User: The target is the regulatory protein RecX from Pasteurellaceae, possibly just one domain of it. The site mixes greasy and aromatic side chains with lysines and arginines. How can a 94-residue minibinder cover the nonpolar parts without burying charges unpaired?

Target: MENLALNYVLKLLAIRDYSEYELRCKMQAKAFSEQEIEQTIAKCQEKNWQNDFRFCEYFLLSRVHKGYGLQRIKQELQQKGIQNEVMQHALEQADIDWYALAQQTLAKKFPDYATVSDFKTKQKMWRFLLSRGFSQEEISEAFKAQD

Starting binder: DDEEFFEELIEEFGSEEVARRIFIARPLMENGNPLDVVRDLYEELPEDIRRREGIPPPSDEEFERALERNEDPAEFLVALARGYLELEEEEEEQ

The predicted pose of the binder on its target:
Amino acid sequence: MENLALNYVLKLLAIRDYSEYELRCKMQAKAFSEQEIEQTIAKCQEKNWQNDFRFCEYFLLSRVHKGYGLQRIKQELQQKGIQNEVMQHALEQADIDWYALAQQTLAKKFPDYATVSDFKTKQKMWRFLLSRGFSQEEISEAFKAQD
Amino acid sequence: DDEEFFEELIEEFGSEEVARRIFIARPLMENGNPLDVVRDLYEELPEDIRRREGIPPPSDEEFERALERNEDPAEFLVALARGYLELEEEEEEQ
């Protein structure tokens, strides 16, 4: 069946998962009507072609593998329109050790971090982990793990 | 049916994510020319992905030769999707 809105969205989803909000934004930018948008999203969700929980799980694990902390990942997921309930469910299922992740991220970026005594360099490493979205407690413990 | 086909794709390609991309592209390919579908998907990619070495736009001749060798266009879709995911990872790190 020829359906311009559905075909457009299927082309997007054939490349990667998208959040519902992302699809709405893209369809609005293409000037599809609100009715077309609602019908298309409903069809994609019925067929499990689009699923916010699946998107959230994938996005979360991808960011974790890149060494990002919870605060930054939450902000990014909120910007993609993921509801708090969906996010919390994905976090519970993933059961991520954020303390271990902070230590691994630190060691990957700064392999010699355990031997650094220079205050200026320690401050740089601390700011790096903060920008990655780790908490003060996670960062503090990351520096202790190799002592 | 659809579930059975999806499971066969997972088994064939060894990845649920890859299988999902092919599964979603199926309605497009069944109702159109597979070469045109692959070309359209390629053109929807960010320009940085399209400029990566080894991912030039497929000419009709290149795609037809792949079909003549009994190569599955789905493997081309997989390569494009993986290239897109790599570029996203690189951009987000900067």
């Amino acid at each position: 069946m020829e359906n311009l809105a559905l075909n457009y969205v299927l082309k997007l989803l054939a490349i990667r998962d998208y959040s519902e909000y992302e699809l709405r934004c893209k369809m609005q930018a293409k000037a599809f009507s609100e009715q077309e948008i609602e019908q298309t999203i409903a069809k994609c969700q019925e067929k499990n072609w689009q699923n916010d929980f699946r998107f959230c799980e994938y996005f979360l694990l991808s960011r974790v593998h890149k060494g990002y902390g919870l605060q930054r990942i939450k902000q990014e997921l909120q910007q993609k329109g993921i509801q708090n309930e969906v996010m919390q469910h994905a976090l519970e299922q993933a059961d991520i050790d954020w303390y271990a992740l902070a230590q691994q991220t630190l060691a990957k970026k700064f392999p010699d971090y355990a031997t650094v005594s220079d205050f200026k360099t320690k401050q740089k490493m601390w700011r790096f982990l903060l920008s990655r979205g780790f908490s003060q407690e996670e960062i503090s413990e990351a520096f202790k793990a190799q002592d | 049916d659809d579930e059975e086909f999806f499971e066969e794709l997972i088994e064939e390609f060894g990845s649920e994510e890859v299988a999902r991309r092919i599964f979603i592209a199926r309605p497009l390919m069944e109702n159109g020319n597979p070469l045109d579908v692959v070309r359209d998907l390629y053109e929807e990619l960010p320009e940085d992905i399209r400029r990566r070495e080894g991912i030039p736009p497929p000419s009709d001749e290149e795609f037809e030769r792949a079909l003549e060798r009994n190569e599955d266009p789905a493997e081309f879709l997989v390569a494009l999707a993986r290239g897109y995911l790599e570029l996203e990872e690189e951009e987000e790190e900067q």

Reply: That depends on the size, shape and polarity of each side chain. The structures and outcomes here all come from computation, not experiment. Each variant is built on the incumbent, the best design so far, and compared with it. The first incumbent is the starting binder, which has no reliably predicted position on the target.

User: Should R21→Y be considered a downgrade from the incumbent?

Reply: Yes, a predicted downgrade. The binder's helix 2 trades a flexible cation for an aromatic ring. Neither design docks convincingly, so contacts cannot explain the difference.

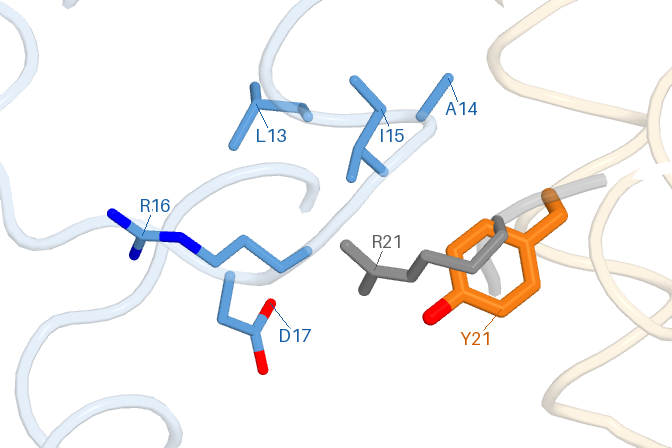
R21→Y near target L13 through D17, with the old side chain gray, the new one orange and target residues blue. Throughout, dashed lines are the polar contacts of just the one model drawn; the text goes by what most predictions agree on, which may be fewer bonds.

User: Does R21→K give the target a stronger partner?

Reply: No, a weaker one is predicted. Lysine keeps the charge but lacks arginine's flat, hydrogen-bonding guanidinium group. Charge alone seems insufficient, though again there is no trustworthy pose to inspect. R21 stays.

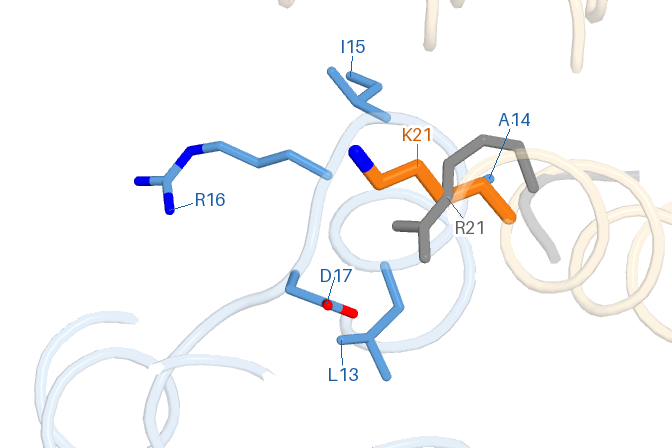
R21→K near target L13, A14, I15, R16 and D17.

User: Does F5→L + V18→L + P27→A + L28→A bind more tightly than the incumbent?

Reply: Yes, more tightly in the model, and it becomes the incumbent. A credible pose now appears, with the binder's A27 against target W49 and its A28 against target L10, both from helix 2. The binder's L5, in helix 1, and L18, in helix 2, make no lasting contact with the target. Removing a proline may regularize the helix, and small side chains may let it approach closely, but no single change can take the credit.

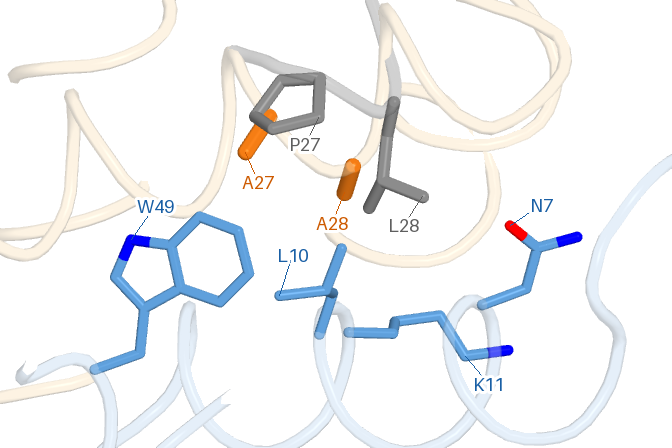
L28→A and P27→A with target N7, L10, K11 and W49.

User: Would you expect D40→S + E88→Y + E89→R + Q94→E to loosen the binder's hold?

Reply: No, the predicted hold is about the same, and the incumbent stays. In the binder's helix 3, D40 has a salt bridge to target K11, which serine only grazes. In helix 6, Y88 gains a hydrogen bond to the backbone of target I15, while position 89 stays out of contact. The terminal E94 gains a salt bridge to target K66 and a backbone hydrogen bond to target K108. The binder's R21 swaps its hydrogen bond to the I15 backbone for a salt bridge with target D17. Gains and losses may simply cancel.

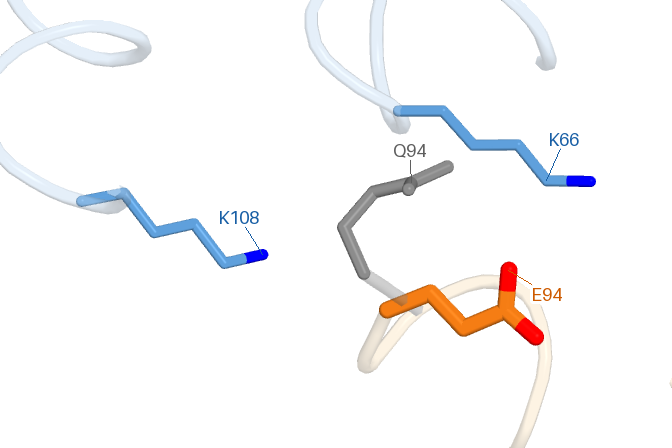
Q94→E with target K66 and K108, the old binder laid onto the new pose.

User: Is A27→F an improvement on the incumbent?

Reply: No, a predicted step backward. The binder's alanine rests on target W49, and phenylalanine reaches both W49 and L10, but the binder's E17 loses its packing against target Y58. The larger ring may shift helix 2, costing more than the added contact repays.

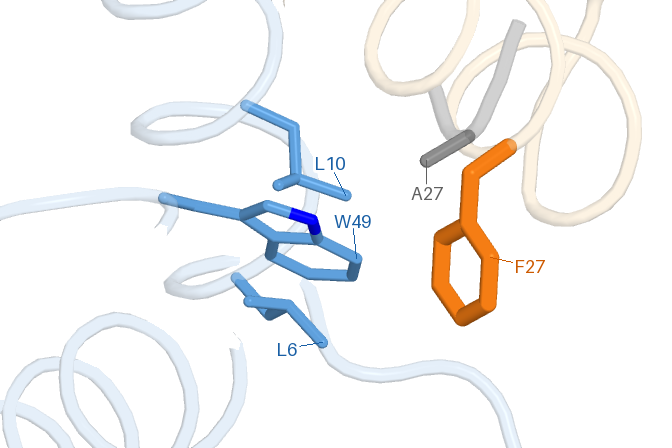
A27→F with target L6, L10 and W49.

User: Is A28→P + N33→K + Y84→R + L85→M a downgrade?

Reply: Yes, a large predicted downgrade, with no dependable pose left. In the incumbent, A28 meets target L10 and Y84, in helix 6, meets target I15, while the loop residue N33 and the helix 6 residue L85 have no stable target contact. Proline could disrupt helix 2, and arginine puts a charge beside a greasy side chain, but these effects cannot be separated.

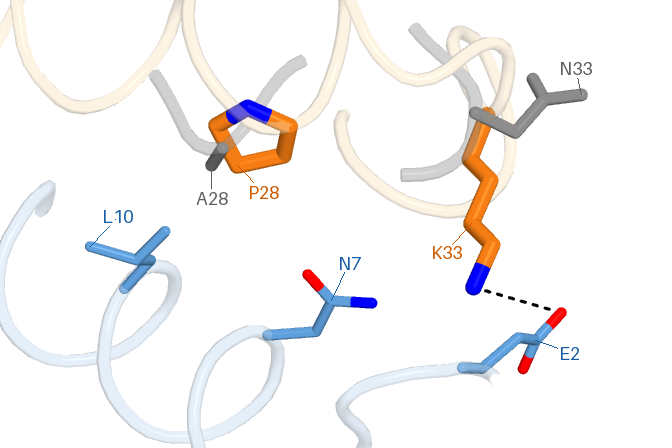
A28→P and N33→K with target E2, N7 and L10.

User: On the present incumbent, does R21→Y give the target a stronger partner?

Reply: No, a far weaker one is predicted. This time it is clear what is given up: the binder's R21 lies along target A14, I15 and R16 and hydrogen-bonds to the I15 backbone. With tyrosine, the binder no longer settles into a clear position. A rigid ring probably cannot follow arginine's path to that backbone.

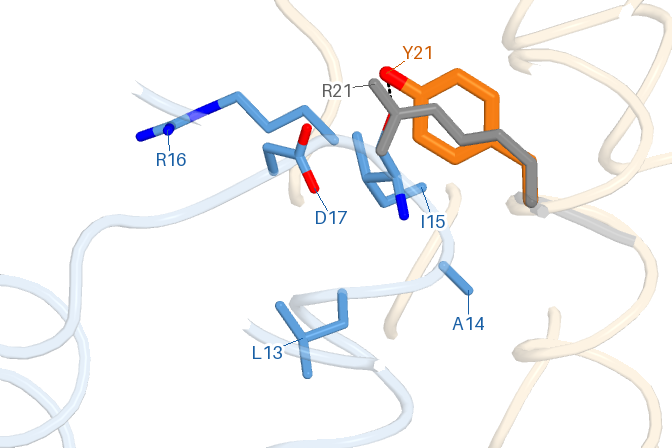
R21→Y beside target L13, A14, I15, R16 and D17.

User: Does R21→F bind more tightly?

Reply: No, far less tightly by prediction, and the pose again becomes uncertain. Phenylalanine offers nonpolar surface to target A14 and I15, but its ring cannot donate arginine's hydrogen bond. Since both aromatics lose, tyrosine's hydroxyl is unlikely to be the main problem.

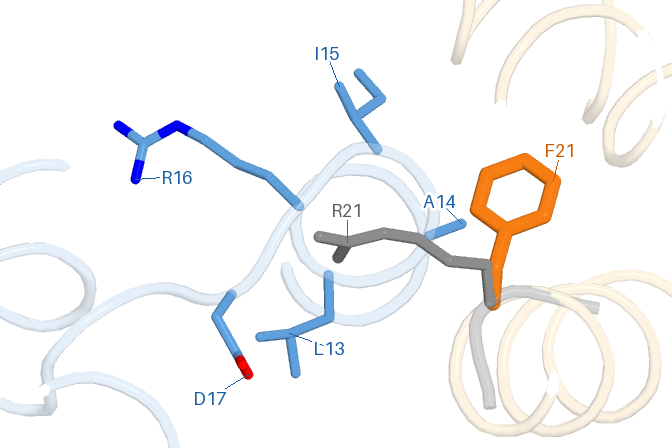
R21→F beside target L13, A14, I15, R16 and D17.

User: Would you expect R21→M + A28→G + E89→D + E93→K to loosen the hold?

Reply: Yes, the predicted hold loosens greatly, and no reliable pose remains. Methionine keeps flexibility but lacks R21's donor for the target's I15 backbone. Glycine removes the methyl group that meets target L10 and tends to destabilize helices. The binder's E89 and E93, in helix 6, have no persistent target contact to lose. That makes the helix 2 changes the likelier causes, though neither is tested alone.

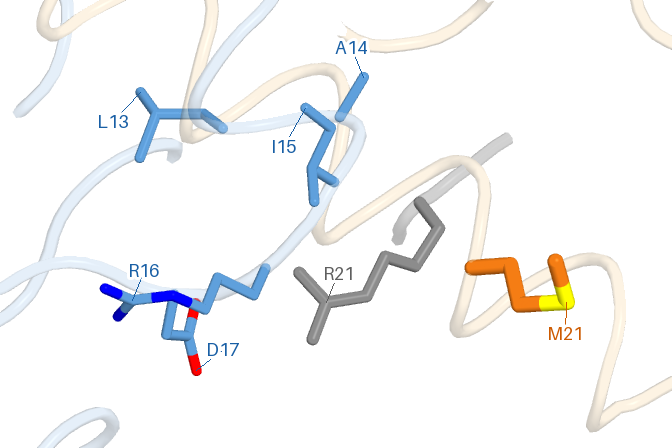
R21→M with target L13 through D17, the variant laid onto the earlier design's pose.

User: Is L41→I an improvement?

Reply: No, it is predicted to be on par, so L41 stays. From the binder's helix 3, leucine touches target A14 and I15, whereas isoleucine touches K11 and I15. The binder's R21 also gains a salt bridge to target D17. This spot appears to accept either shape of a medium aliphatic side chain.

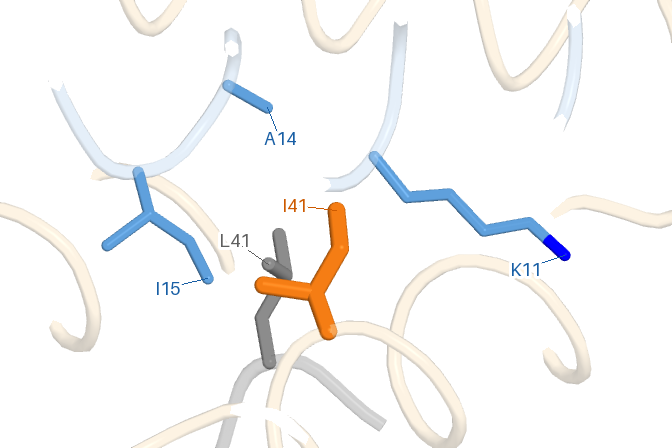
L41→I with target K11, A14 and I15.

User: Should Y84→F be considered a downgrade?

Reply: No, it is a large predicted upgrade and the new incumbent. Both rings sit against target I15, and only the hydroxyl is removed. Further along the binder's helix 6, E91 gains a backbone hydrogen bond with target K66, and E92 hydrogen-bonds to target Y58 and packs against S62. The binder's E17 loses its contact with Y58. The hydroxyl may be costly to bury in these nonpolar surroundings, and removing it may let the helix seat better.

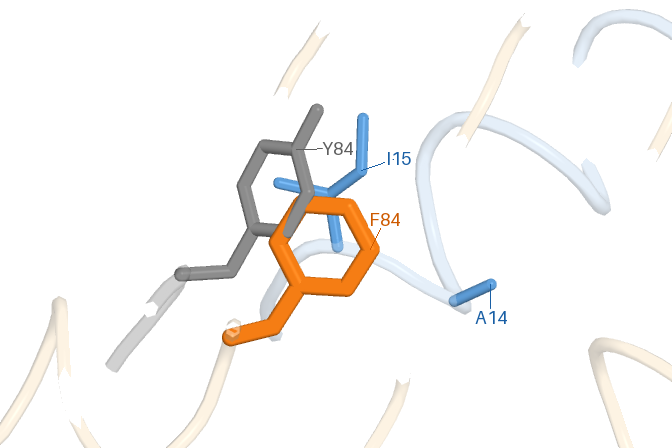
Y84→F with target A14 and I15.

User: Does E92→A give the target a stronger partner?

Reply: No, an equivalent one is predicted, and E92 is kept. Alanine gives up the hydrogen bond to target Y58 and only brushes target S62, H65 and K66. The glutamate's contacts therefore seem dispensable, perhaps because water competes for them. This also suggests they are not the main reason F84 helps.

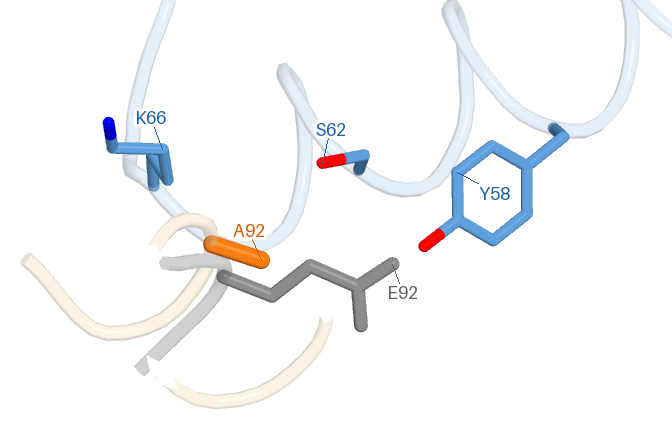
E92→A with target Y58, S62 and K66.

User: Does D2→V bind more tightly?

Reply: No, about as tightly in the model, so D2 remains. Neither residue keeps a contact with the target from this spot at the start of the binder's helix 1, which fits the indifference to losing a charge.

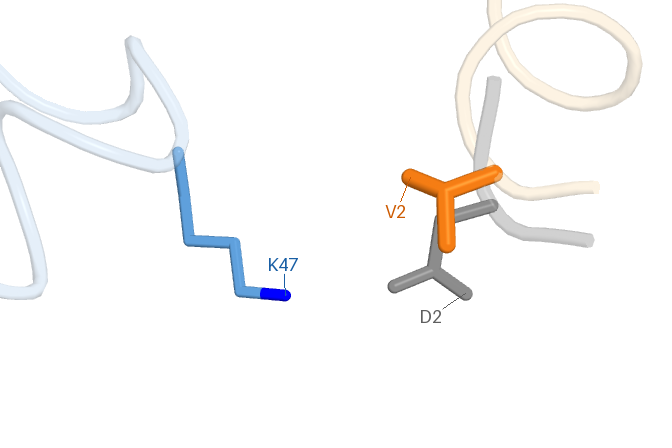
D2→V with target K47.

User: Would you expect F84→I to loosen the hold?

Reply: Yes, it is predicted to loosen, and F84 stays. Phenylalanine presses against target I15, while isoleucine only skims A14 and I15. The binder's L41 also loses target A14, and its E88 and E92 lose hydrogen bonds to target Y58. Being nonpolar is apparently not enough here, and the ring's reach seems to matter too.

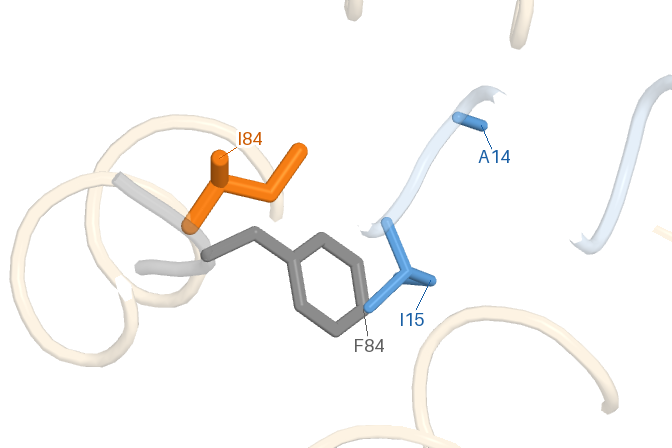
F84→I with target A14 and I15.

User: Is V37→L an improvement?

Reply: No, a large predicted step backward. Both residues pack against target K11 from the binder's helix 3. With leucine, however, the binder's L41 loses target K11 and A14, and its E44 loses target I15. One extra carbon and a different branch point may prop the helix away from the surface.

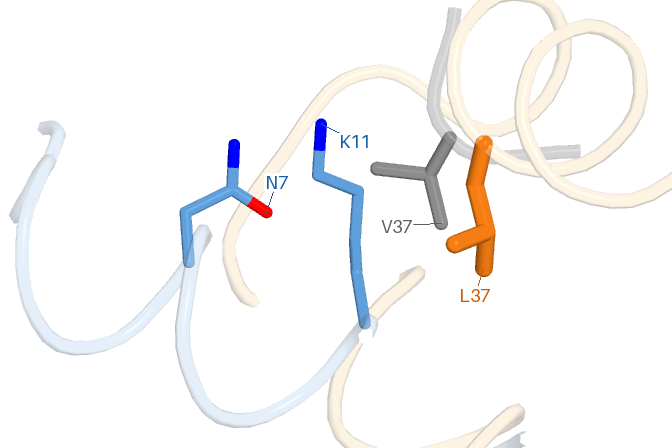
V37→L with target N7 and K11.

User: Is L41→Y a downgrade?

Reply: Yes, a large one by prediction. In this incumbent, leucine touches target K11, A14 and I15, but tyrosine keeps only I15. The binder's R21 trades its bond to the I15 backbone for bonds to the backbones of target L13 and R16 and a salt bridge with D17. The binder's N31 loses target L6, and its E91 loses the bond to target K66. Since isoleucine is tolerated on an earlier incumbent, tyrosine's bulk or hydroxyl probably displaces the binder, and the new polar contacts do not compensate.

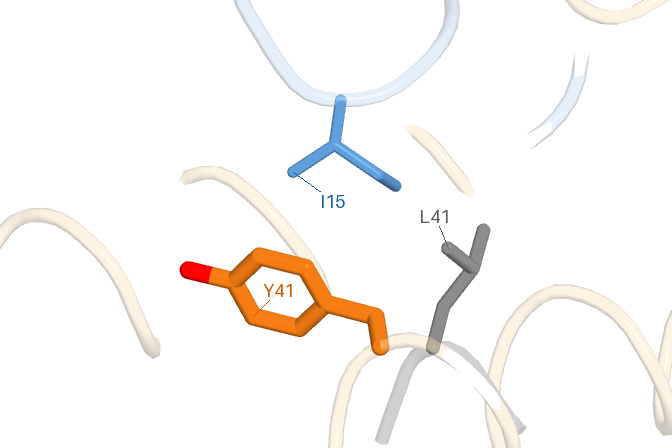
L41→Y with target I15, the old binder laid onto the new pose.

User: Does I24→M give the target a stronger partner?

Reply: Yes, a stronger one is predicted, and it becomes the incumbent. From the binder's helix 2, isoleucine touches target L10, L13, A14 and W49, and methionine keeps all but L10. The binder's E16 gains a hydrogen bond to target Y58 as its E88 loses one, while its A27 leaves target W49 and its L41 leaves target I15. These contacts do not clearly explain the gain, though an unbranched, flexible chain may fit the patch with less strain.

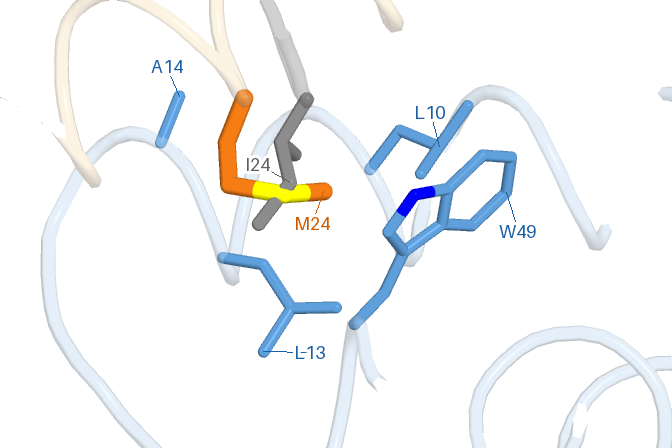
I24→M with target L10, L13, A14 and W49.

User: Which design comes out best, and what does this target want?

Reply: The best carries F5→L + V18→L + I24→M + P27→A + L28→A + Y84→F. It has a confidently modelled interface and is predicted to bind far better than the start.

Final binder: DDEELFEELIEEFGSEELARRIFMARAAMENGNPLDVVRDLYEELPEDIRRREGIPPPSDEEFERALERNEDPAEFLVALARGFLELEEEEEEQ

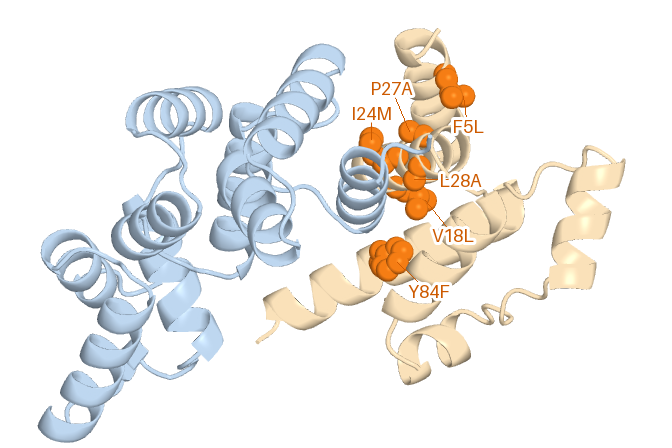
The final complex, with the target pale blue, the binder pale orange and side chains that differ from the start as orange spheres.

The predictions favor close nonpolar coverage of target L10, L13, A14, I15 and W49. On the binder, that means a flexible methionine at 24, a compact valine at 37, leucine or isoleucine at 41 and phenylalanine at 84. Alanines at 27 and 28 suit the fit, although they arrive as part of a group.

Among polar residues, the predictions most clearly favor the binder's R21, which hydrogen-bonds to the backbone of target I15. The final model also pairs binder D40 with target K11, E16 with Y58, D2 with K47 and E92 with S62, but positions 2 and 92 tolerate nonpolar replacements in earlier designs. The binder's R20 sits near the like charge of target R54, with an untested effect.

The predictions argue against replacing R21, adding bulk at 27, 37 or 41, and putting either a hydroxyl-bearing ring or a short branched chain at 84. Proline or glycine at 28 is also suspect, though each appears only alongside other changes.